# Mutating a minibinder against a PIN domain protein

The target is a PIN domain-containing protein from Verrucomicrobiota.

Target sequence: MRLLDSNVVIYATQPSNAWLRGDMLSQPFAISQATRVEVLGWHRITPEDLRDLETFLEAGILLSITDAIADRAMRLRQEKKMSLGDAFIAATALEFDCELVTRNTDDYKHIAGLRLLNPFDQMPAALS

Starting minibinder sequence: MSEEEKIKIAKKLLKKLKKEFEKAKKKFRKGELSFEEIFKILEKLRKKLGKIVEEYNIPEIDKEVQKRVKELDKFYMEVKKEEREEKKKQ

Co-folded model of the target and the binder:
Amino acid sequence: MRLLDSNVVIYATQPSNAWLRGDMLSQPFAISQATRVEVLGWHRITPEDLRDLETFLEAGILLSITDAIADRAMRLRQEKKMSLGDAFIAATALEFDCELVTRNTDDYKHIAGLRLLNPFDQMPAALS
Amino acid sequence: MSEEEKIKIAKKLLKKLKKEFEKAKKKFRKGELSFEEIFKILEKLRKKLGKIVEEYNIPEIDKEVQKRVKELDKFYMEVKKEEREEKKKQ
């Protein structure tokens, strides 16, 4: 199962990225509650963006932040400086055995056992 | 082709996919499809829905596709639960 980071969710709702949105919708995907908060909780979010993001996220599987995920996120941050959001999403991917979909794979390469996919490496030129 | 014409074509395609989905569910509930067969059909339908989003890129169509994805995934999870329960009997 694919777990989408916050930036991939934002990119997928942009009109210019219909190829990405279609690819994400062509297979089951999950999001963390931390991602939902980060994406939908932005203090400058417009009503239009909120509607588009909510509609897209409803097509995905929402994964809760469990005690095990929180414990793992703590250990990840102890090992290397990471934002709270990055630590939670990486911990969620490990606990649910997800492939983390992110444009910033370098931010996560140090984490053993974490599978990474940059969807922009597979961007089809024919869709442009 | 006009956006209105694209919407009409995309809606017709979505209606066809809805019929395919309902037919596949009926066959599975009659015992005419294996777990493997129904999963393959559902995966194929989900891929077709994603391609409609990519090809048409129209908000009204995207909303309908996302509704259909949610319905399809709900059924997929029901079947997955049934498969797990049948394996426990073995």

The target site offers nonpolar residues, including Trp19, Leu25, Pro28, Phe56, Ala59 and Ile61, alongside charged Arg21 and Glu58 and several accessible backbone groups. The binder meets it with helices 2 and 3 and their connecting loop.

All structures and effects described here come from computation, not experiment. Mutations always refer to the binder, and each mutant is compared with the parent sequence, meaning the best design so far.

## Mutant 1

Problem: Binder Glu54, in helix 2, rests against target Trp19. Binder Asn57, in the loop, contacts target Ala18 and hydrogen-bonds to Arg21 and the Pro15 backbone. What do p.Glu54Lys and p.Asn57Tyr do?

Solution: The pair is predicted to be strongly deleterious, and the parent sequence stays. No reliable bound arrangement emerges. Tyrosine probably cannot reproduce the compact asparagine's hydrogen bonds, and lysine may be unwelcome near target Arg21.

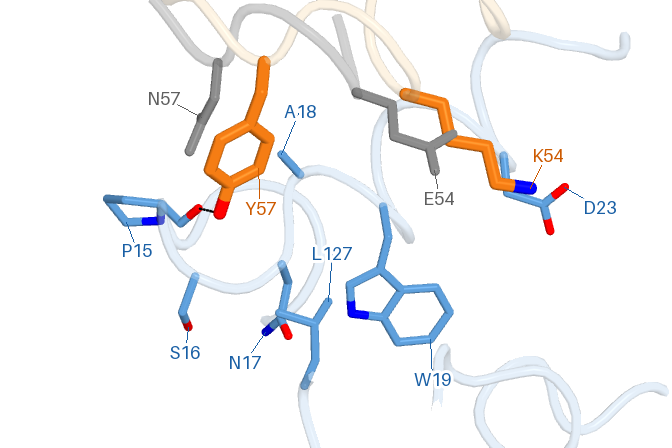
Mutations p.Glu54Lys and p.Asn57Tyr, with old side chains gray, new ones orange, and target residues including Pro15, Ala18 and Trp19 blue. Here and below, any dashes link polar atoms that lie close in one sampled model; the text counts only contacts that most of the models share.

## Mutant 2

Problem: Binder Val53 lies against target Arg21, Gly22 and Leu25, Glu54 against target Trp19, and Val69, in helix 3, grazes target Leu25 and Ala59. How do p.Val53Thr, p.Glu54Lys and p.Val69Glu fare?

Solution: They are computed to be highly unfavorable and are dropped. The binder cannot be placed with confidence. Putting polar groups beside target Leu25 plausibly costs hydration without supplying new partners, although Lys54 may also contribute.

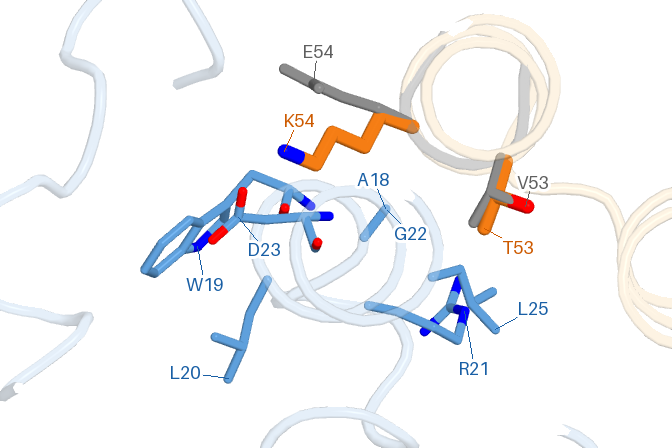
Mutations p.Val53Thr and p.Glu54Lys, superposed on the parent complex near target Trp19, Arg21 and Leu25.

## Mutant 3

Problem: Binder Glu43, in helix 2, has no lasting target contact, while Val69 only brushes target Leu25 and Ala59. What follows from p.Glu43Ala and p.Val69Ile?

Solution: The modelled interaction gets stronger, and this becomes the parent sequence. Ile69 packs against target Leu25, and binder Lys70 gains a salt bridge to target Glu58. Binder Arg46 trades a backbone hydrogen bond at target Gln27 for one at Ala59, while binder Gln66 loses its bond to target Phe56. Better packing and charge pairing may outweigh the losses.

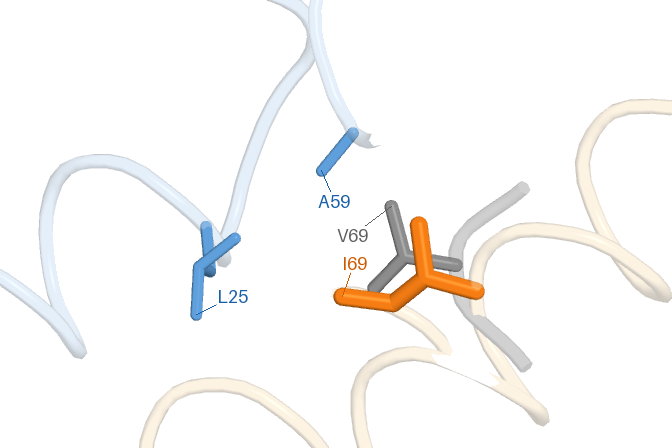
Mutation p.Val69Ile beside target Leu25 and Ala59.

## Mutant 4

Problem: Binder Glu54 contacts target Ala18 and Trp19, and Asp73, in helix 3, just reaches target Ala59. What happens when p.Glu54Gln and p.Asp73Asn turn both acids into amides?

Solution: The change is predicted to be beneficial and is carried forward. Gln54 hydrogen-bonds to the target backbone at Trp19, and Asn73 does so at Ala59. Binder Gln66 regains its backbone bond, though Asn57 loses its hydrogen bonds. The likely advantage is that amides can donate hydrogen bonds to backbone carbonyls, which carboxylates cannot.

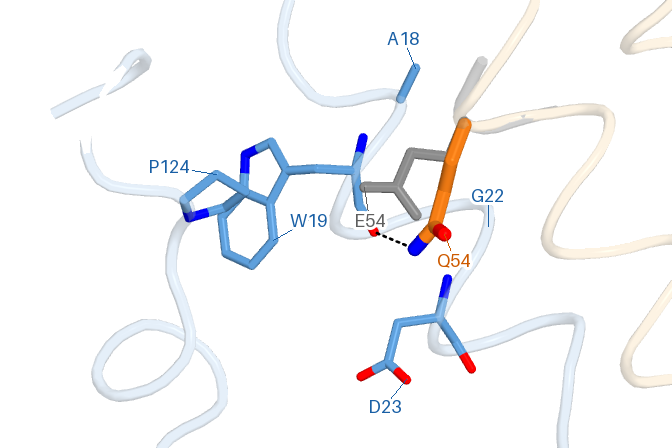
Mutation p.Glu54Gln with target Ala18, Trp19 and Gly22.

## Mutant 5

Problem: Binder Arg46, in helix 2, lies along the target from Leu25 to Pro28. Gln66, in helix 3, touches target Leu25 and Thr55 and hydrogen-bonds to the Phe56 backbone. What is the effect of p.Arg46Lys with p.Gln66Lys?

Solution: The modelled interaction gets much weaker, so neither is kept. No trustworthy complex is available to inspect. One possibility is that Lys66 brings a charge onto a largely nonpolar surface, while Lys46 lacks arginine's broad, flat tip.

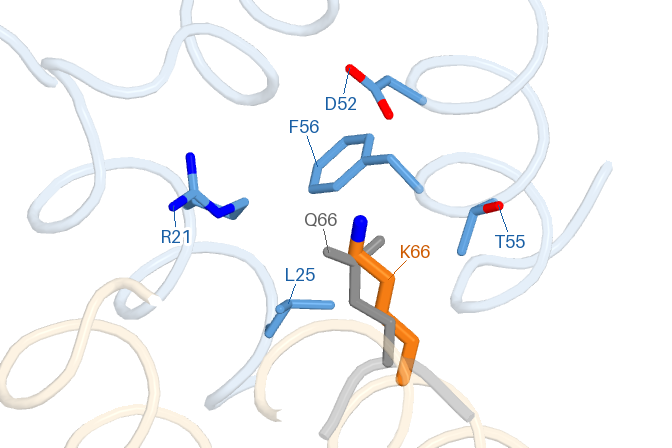
Mutation p.Gln66Lys among target Arg21, Leu25, Thr55 and Phe56.

## Mutant 6

Problem: In binder helix 2, Lys47 skims target Ser26, and Gly50 skims target Gly22, Leu25 and Ser26. What comes of p.Lys47Gln and p.Gly50Leu?

Solution: This mutant is computed to be very unfavorable and is set aside. Its placement on the target is uncertain. Glycine may let the binder and target helices approach closely, leaving no room for leucine.

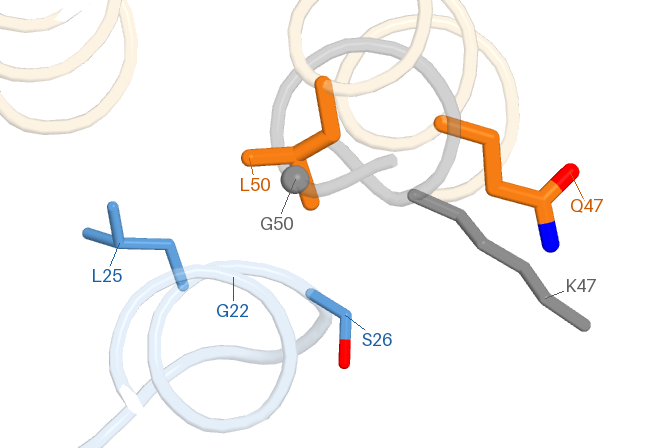
Mutations p.Lys47Gln and p.Gly50Leu opposite target Gly22, Leu25 and Ser26.

## Mutant 7

Problem: Binder Gln66 contacts target Leu25, Thr55 and the Phe56 backbone, while Ile69 sits against target Leu25 and Ala59. How does p.Gln66Met perform with the reversion p.Ile69Val?

Solution: The pair is computed to be favorable and enters the parent sequence. Met66 nestles among target Arg21, Leu25, Thr55, Phe56 and Ala59, Val69 keeps isoleucine's partners, and binder Asn57 recovers its hydrogen bonds. Flexible, nonpolar methionine probably fills this patch well enough to repay the lost glutamine bond.

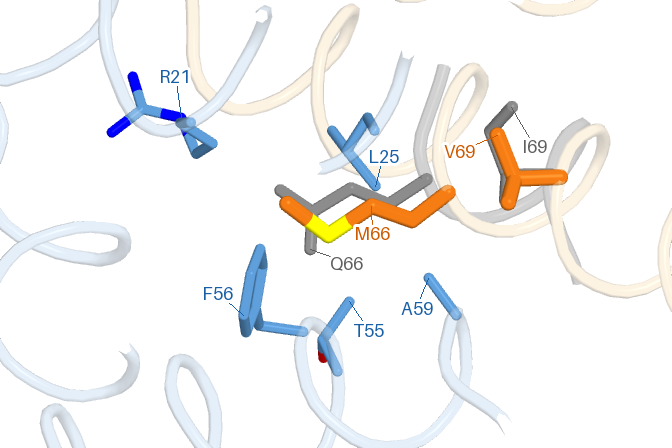
Mutations p.Gln66Met and p.Ile69Val with target Leu25, Phe56 and Ala59.

## Mutant 8

Problem: Binder Asp62, in helix 3, forms a salt bridge with target Arg21. Binder Lys47 and Lys70 lightly touch target Ser26 and Glu58, respectively. What do p.Lys47Leu, p.Asp62Glu and p.Lys70Glu do?

Solution: They are predicted to be strongly deleterious and are discarded. Leu47 remains peripheral and Glu62 preserves the salt bridge, but Glu70 puts a negative charge beside target Glu58. Repulsion is a likely cause, perhaps compounded by binder Asn57 losing its bond to target Pro15.

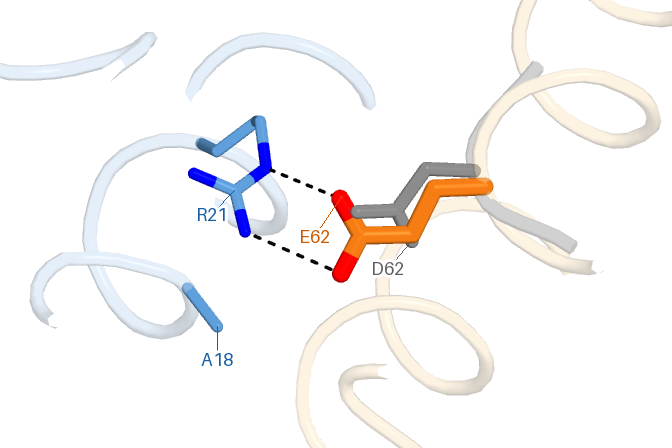
Mutation p.Asp62Glu near target Ala18 and Arg21.

## Mutant 9

Problem: Binder Arg46 hydrogen-bonds to the target backbone at Leu25 and Gln27 and covers Ser26 through Pro28. Binder Asp62 pairs with target Arg21. What follows from p.Arg46Ala and p.Asp62Gly?

Solution: The modelled interaction becomes far weaker, and the parent sequence stands. The binder sits differently, with Ala46 scarcely reaching target Pro28 and Ile61 and Gly62 making no stable contact. Removing two separate anchors probably lets it shift.

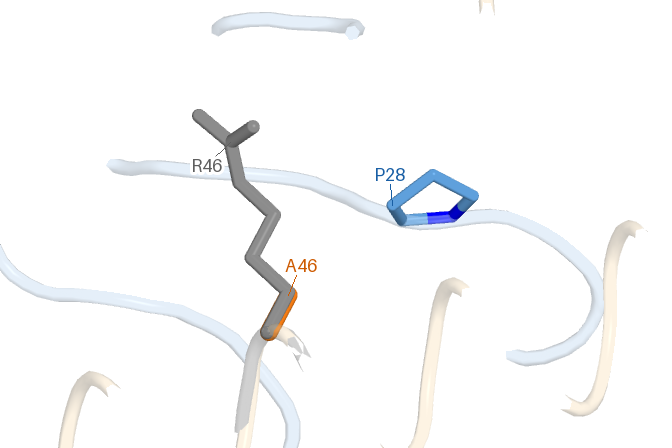
Mutation p.Arg46Ala near target Pro28, with the parent binder superposed on the mutant complex.

## Mutant 10

Problem: Binder Arg46 both packs and hydrogen-bonds along target Leu25 to Pro28. Binder Gln54 bonds to the backbone of target Trp19 and rests on Trp19 and Gly22. How do p.Arg46Met and p.Gln54Asn compare?

Solution: Together they are predicted to be about neutral and are not adopted. Both positions lose their hydrogen bonds, but Met46 still covers target Ser26 through Pro28, and Asn54 touches target Trp19. Binder Asn73 and Tyr76 gain contacts with target Ile61 and Pro28, respectively, which may compensate.

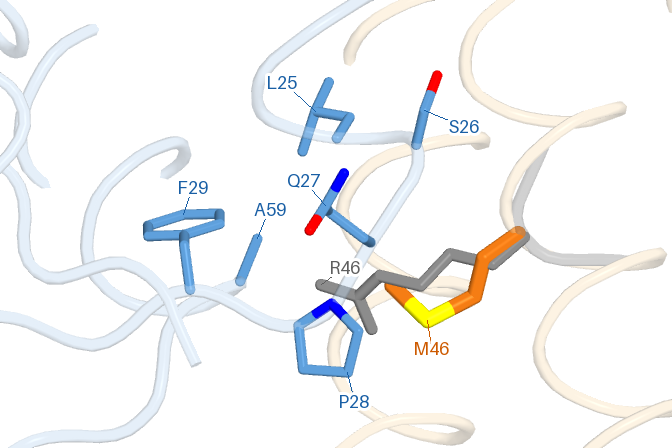
Mutation p.Arg46Met along target Ser26, Gln27 and Pro28.

## Mutant 11

Problem: Binder Gln54 hydrogen-bonds to target Trp19, and Asn57 to target Pro15 and Arg21. What happens with p.Gln54Met and p.Asn57Lys?

Solution: The modelled interaction gets weaker, and the mutant is dropped. Met54 still lies on target Trp19 and Gly22, and Lys57 on target Ala18, but the hydrogen bonds disappear. Binder Met66 also loses touch with target Arg21. Packing alone seems insufficient at this end of the site.

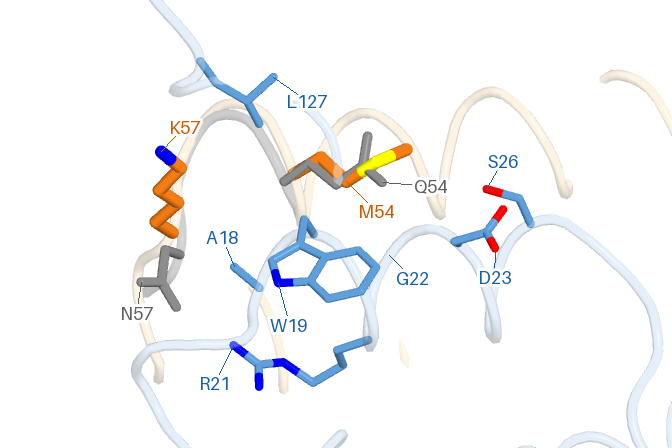
Mutations p.Gln54Met and p.Asn57Lys beside target Ala18, Trp19 and Arg21.

## Mutant 12

Problem: Binder Met66 occupies the patch around target Leu25 and Phe56, with Val69 alongside on target Leu25 and Ala59. What is the effect of p.Met66Glu and p.Val69Thr?

Solution: The combination is computed to be unfavorable and is not kept. Glu66 hydrogen-bonds to the target Phe56 backbone but loses contact with target Arg21 and Ala59, while Thr69 retains valine's contacts. Binder Lys63 gains a salt bridge to target Asp52, and binder Arg46 loses its backbone bonds. The new polar contacts probably fail to repay the cost of burying polar groups.

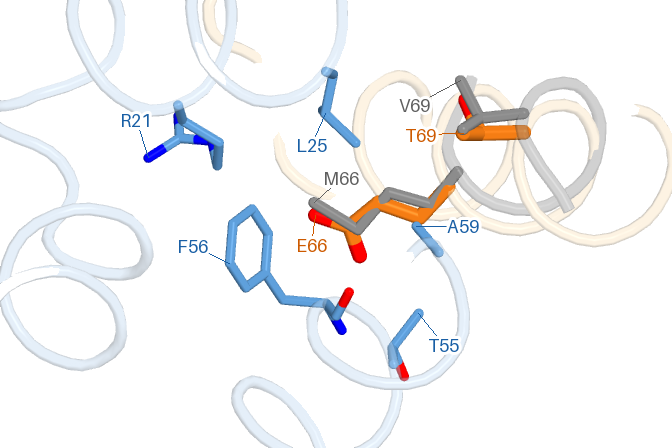
Mutations p.Met66Glu and p.Val69Thr facing target Leu25, Phe56 and Ala59.

## Mutant 13

Problem: Binder Val53 rests on target Arg21 and Gly22, Gln54 bonds to target Trp19, and Asn57 to target Pro15 and Arg21. How do p.Val53Gln, p.Gln54Tyr and p.Asn57Ile fare?

Solution: A strongly deleterious effect is predicted, leaving the parent sequence unchanged. No convincing binding mode is found. Adding bulk while removing the amides at 54 and 57 may spoil both fit and hydrogen bonding.

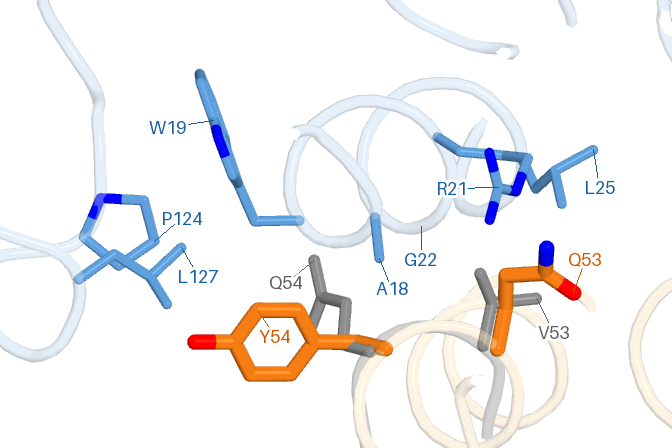
Mutations p.Val53Gln and p.Gln54Tyr near target Trp19, Arg21 and Gly22.

## Mutant 14

Problem: Binder Arg46 spans target Leu25 to Pro28, and Val69 contacts target Leu25 and Ala59. What comes of p.Arg46Val and p.Val69Ile?

Solution: The modelled interaction weakens, so both are left behind. Ile69 has the same partners as valine, whereas Val46 reaches only target Ser26 and Gln27 and makes no hydrogen bonds to them. Position 46 is the likelier cause, since valine appears too short to cover target Pro28.

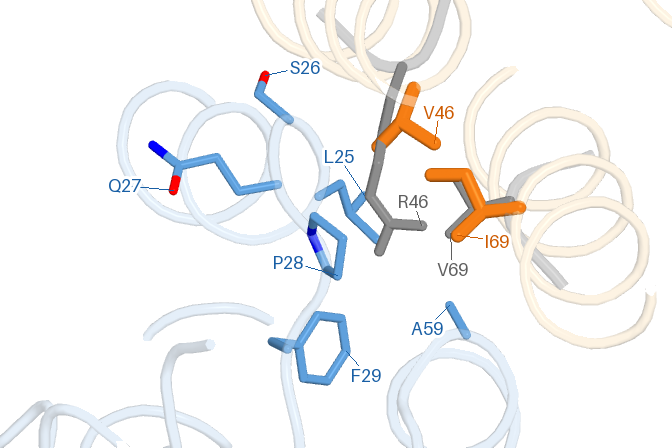
Mutations p.Arg46Val and p.Val69Ile with target Leu25 through Phe29 and Ala59.

## Mutant 15

Problem: In binder helix 3, Lys63 grazes target Thr55, Lys70 grazes target Glu58, and Asn73 bonds to the target Ala59 backbone. What do p.Lys63Val, p.Lys70Arg and p.Asn73His do?

Solution: The modelled interaction is essentially unchanged, and the parent sequence is retained. Val63 stays marginal, while Arg70 packs against target Glu58 and Ala59 and forms a salt bridge with the former. His73 touches target Ile61 but lacks the backbone bond, and binder Val69 loses its packing. Gains and losses apparently cancel.

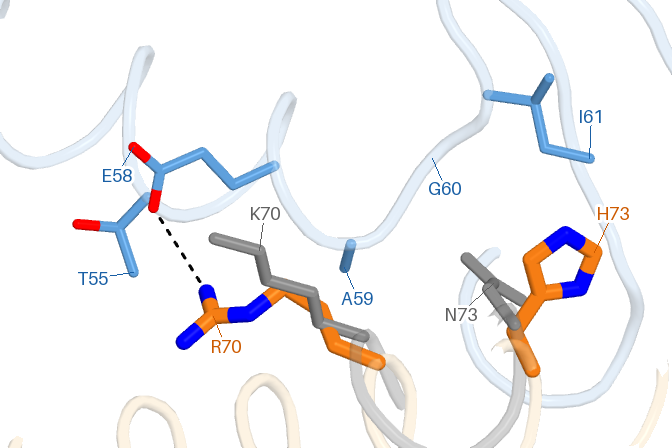
Mutations p.Lys70Arg and p.Asn73His beside target Glu58, Ala59 and Ile61.

## Mutant 16

Problem: Binder Phe39, in helix 2, and Phe75, in helix 3, make no persistent target contact. Binder Arg46 packs and hydrogen-bonds along target Leu25 to Pro28. What follows from p.Phe39Tyr, p.Arg46Phe and p.Phe75Leu?

Solution: The set is predicted to be beneficial and joins the parent sequence. Phe46 covers target Ser26 through Pro28 without hydrogen bonds, while binder Asn73 gains target Ile61 and binder Tyr76 gains target Pro28. Aromatic rings often pack well on proline, which may explain the result. Tyr39 and Leu75 remain off the interface, though indirect contributions are possible.

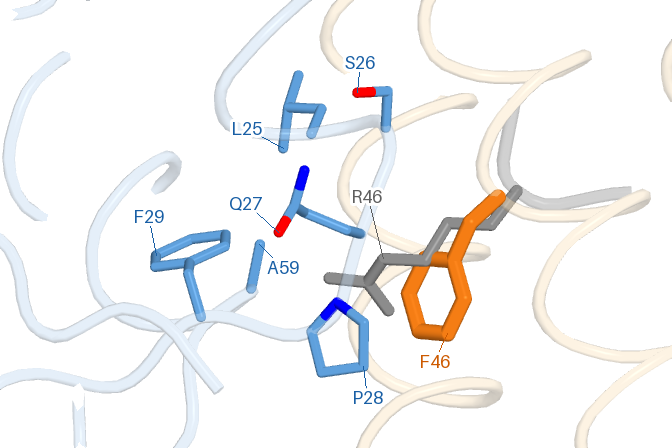
Mutation p.Arg46Phe along target Ser26, Gln27 and Pro28.

## Mutant 17

Problem: Binder Gly50 lightly touches target Gly22, Leu25 and Ser26, and Tyr76 leans on target Pro28. What happens with p.Gly50Tyr and p.Tyr76Ile?

Solution: The pair is computed to be highly unfavorable and is rejected. No dependable complex results. As with leucine in mutant 6, crowding at position 50 is a reasonable suspicion, and removing the ring beside target Pro28 may add to the cost.

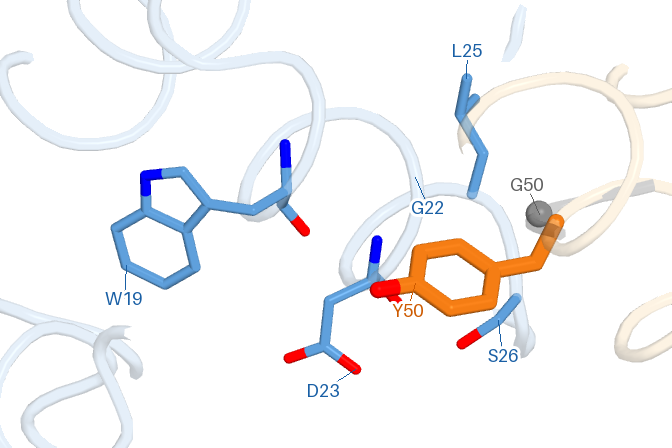
Mutation p.Gly50Tyr, superposed on the parent complex near target Gly22, Leu25 and Ser26.

## Mutant 18

Problem: Binder Val53 contacts target Arg21 and Gly22, while Gln54 touches target Gly22 and bonds to the Trp19 backbone. How do p.Val53Leu and p.Gln54Tyr perform?

Solution: They are predicted to be deleterious and are not carried forward. Leu53 meets target Arg21 and Leu25, and Tyr54 meets target Ala18 and Trp19, but binder positions 54 and 57 both lose their hydrogen bonds. The larger side chains may push the neighboring loop out of place.

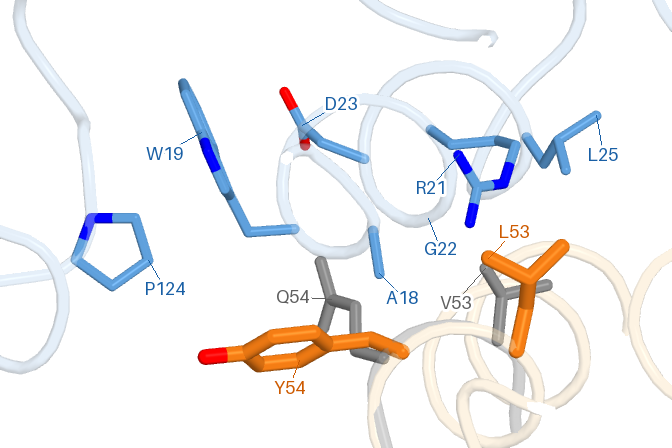
Mutations p.Val53Leu and p.Gln54Tyr with target Ala18, Trp19, Arg21 and Leu25.

## What this target wants from a binder

The best design is mutant 16, whose modelled interaction is far stronger than that of the start. It carries p.Phe39Tyr, p.Glu43Ala, p.Arg46Phe, p.Glu54Gln, p.Gln66Met, p.Asp73Asn and p.Phe75Leu.

Final sequence: MSEEEKIKIAKKLLKKLKKEFEKAKKKFRKGELSFEEIYKILAKLFKKLGKIVQEYNIPEIDKEVMKRVKELNKLYMEVKKEEREEKKKQ

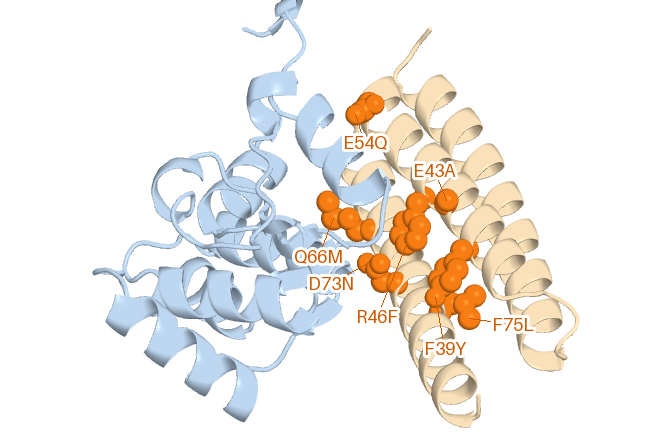
The final complex, with the target pale blue, the binder pale orange, and side chains that differ from the start as orange spheres.

Because every mutant combines mutations, preferences at single positions are inferences. The predictions favor a nonpolar center, with binder Met66 and valine or isoleucine at 69 against target Leu25, and compact Val53 against target Arg21 and Gly22. They also favor a side chain at 46 large enough to cover target Ser26 through Pro28. Phenylalanine appears best among those tried, accompanied by binder Tyr76 on target Pro28 and binder Met77 on target Ile61.

Around this center, the predictions favor amides at binder positions 54, 57 and 73 that reach the target backbone, an acid at 62 for target Arg21, and lysine or arginine at 70 near target Glu58. They favor keeping Gly50 and avoiding extra bulk at 53 and 57, tyrosine or lysine at 54, short side chains at 46, charges at 66 or 69, and an acid at 70.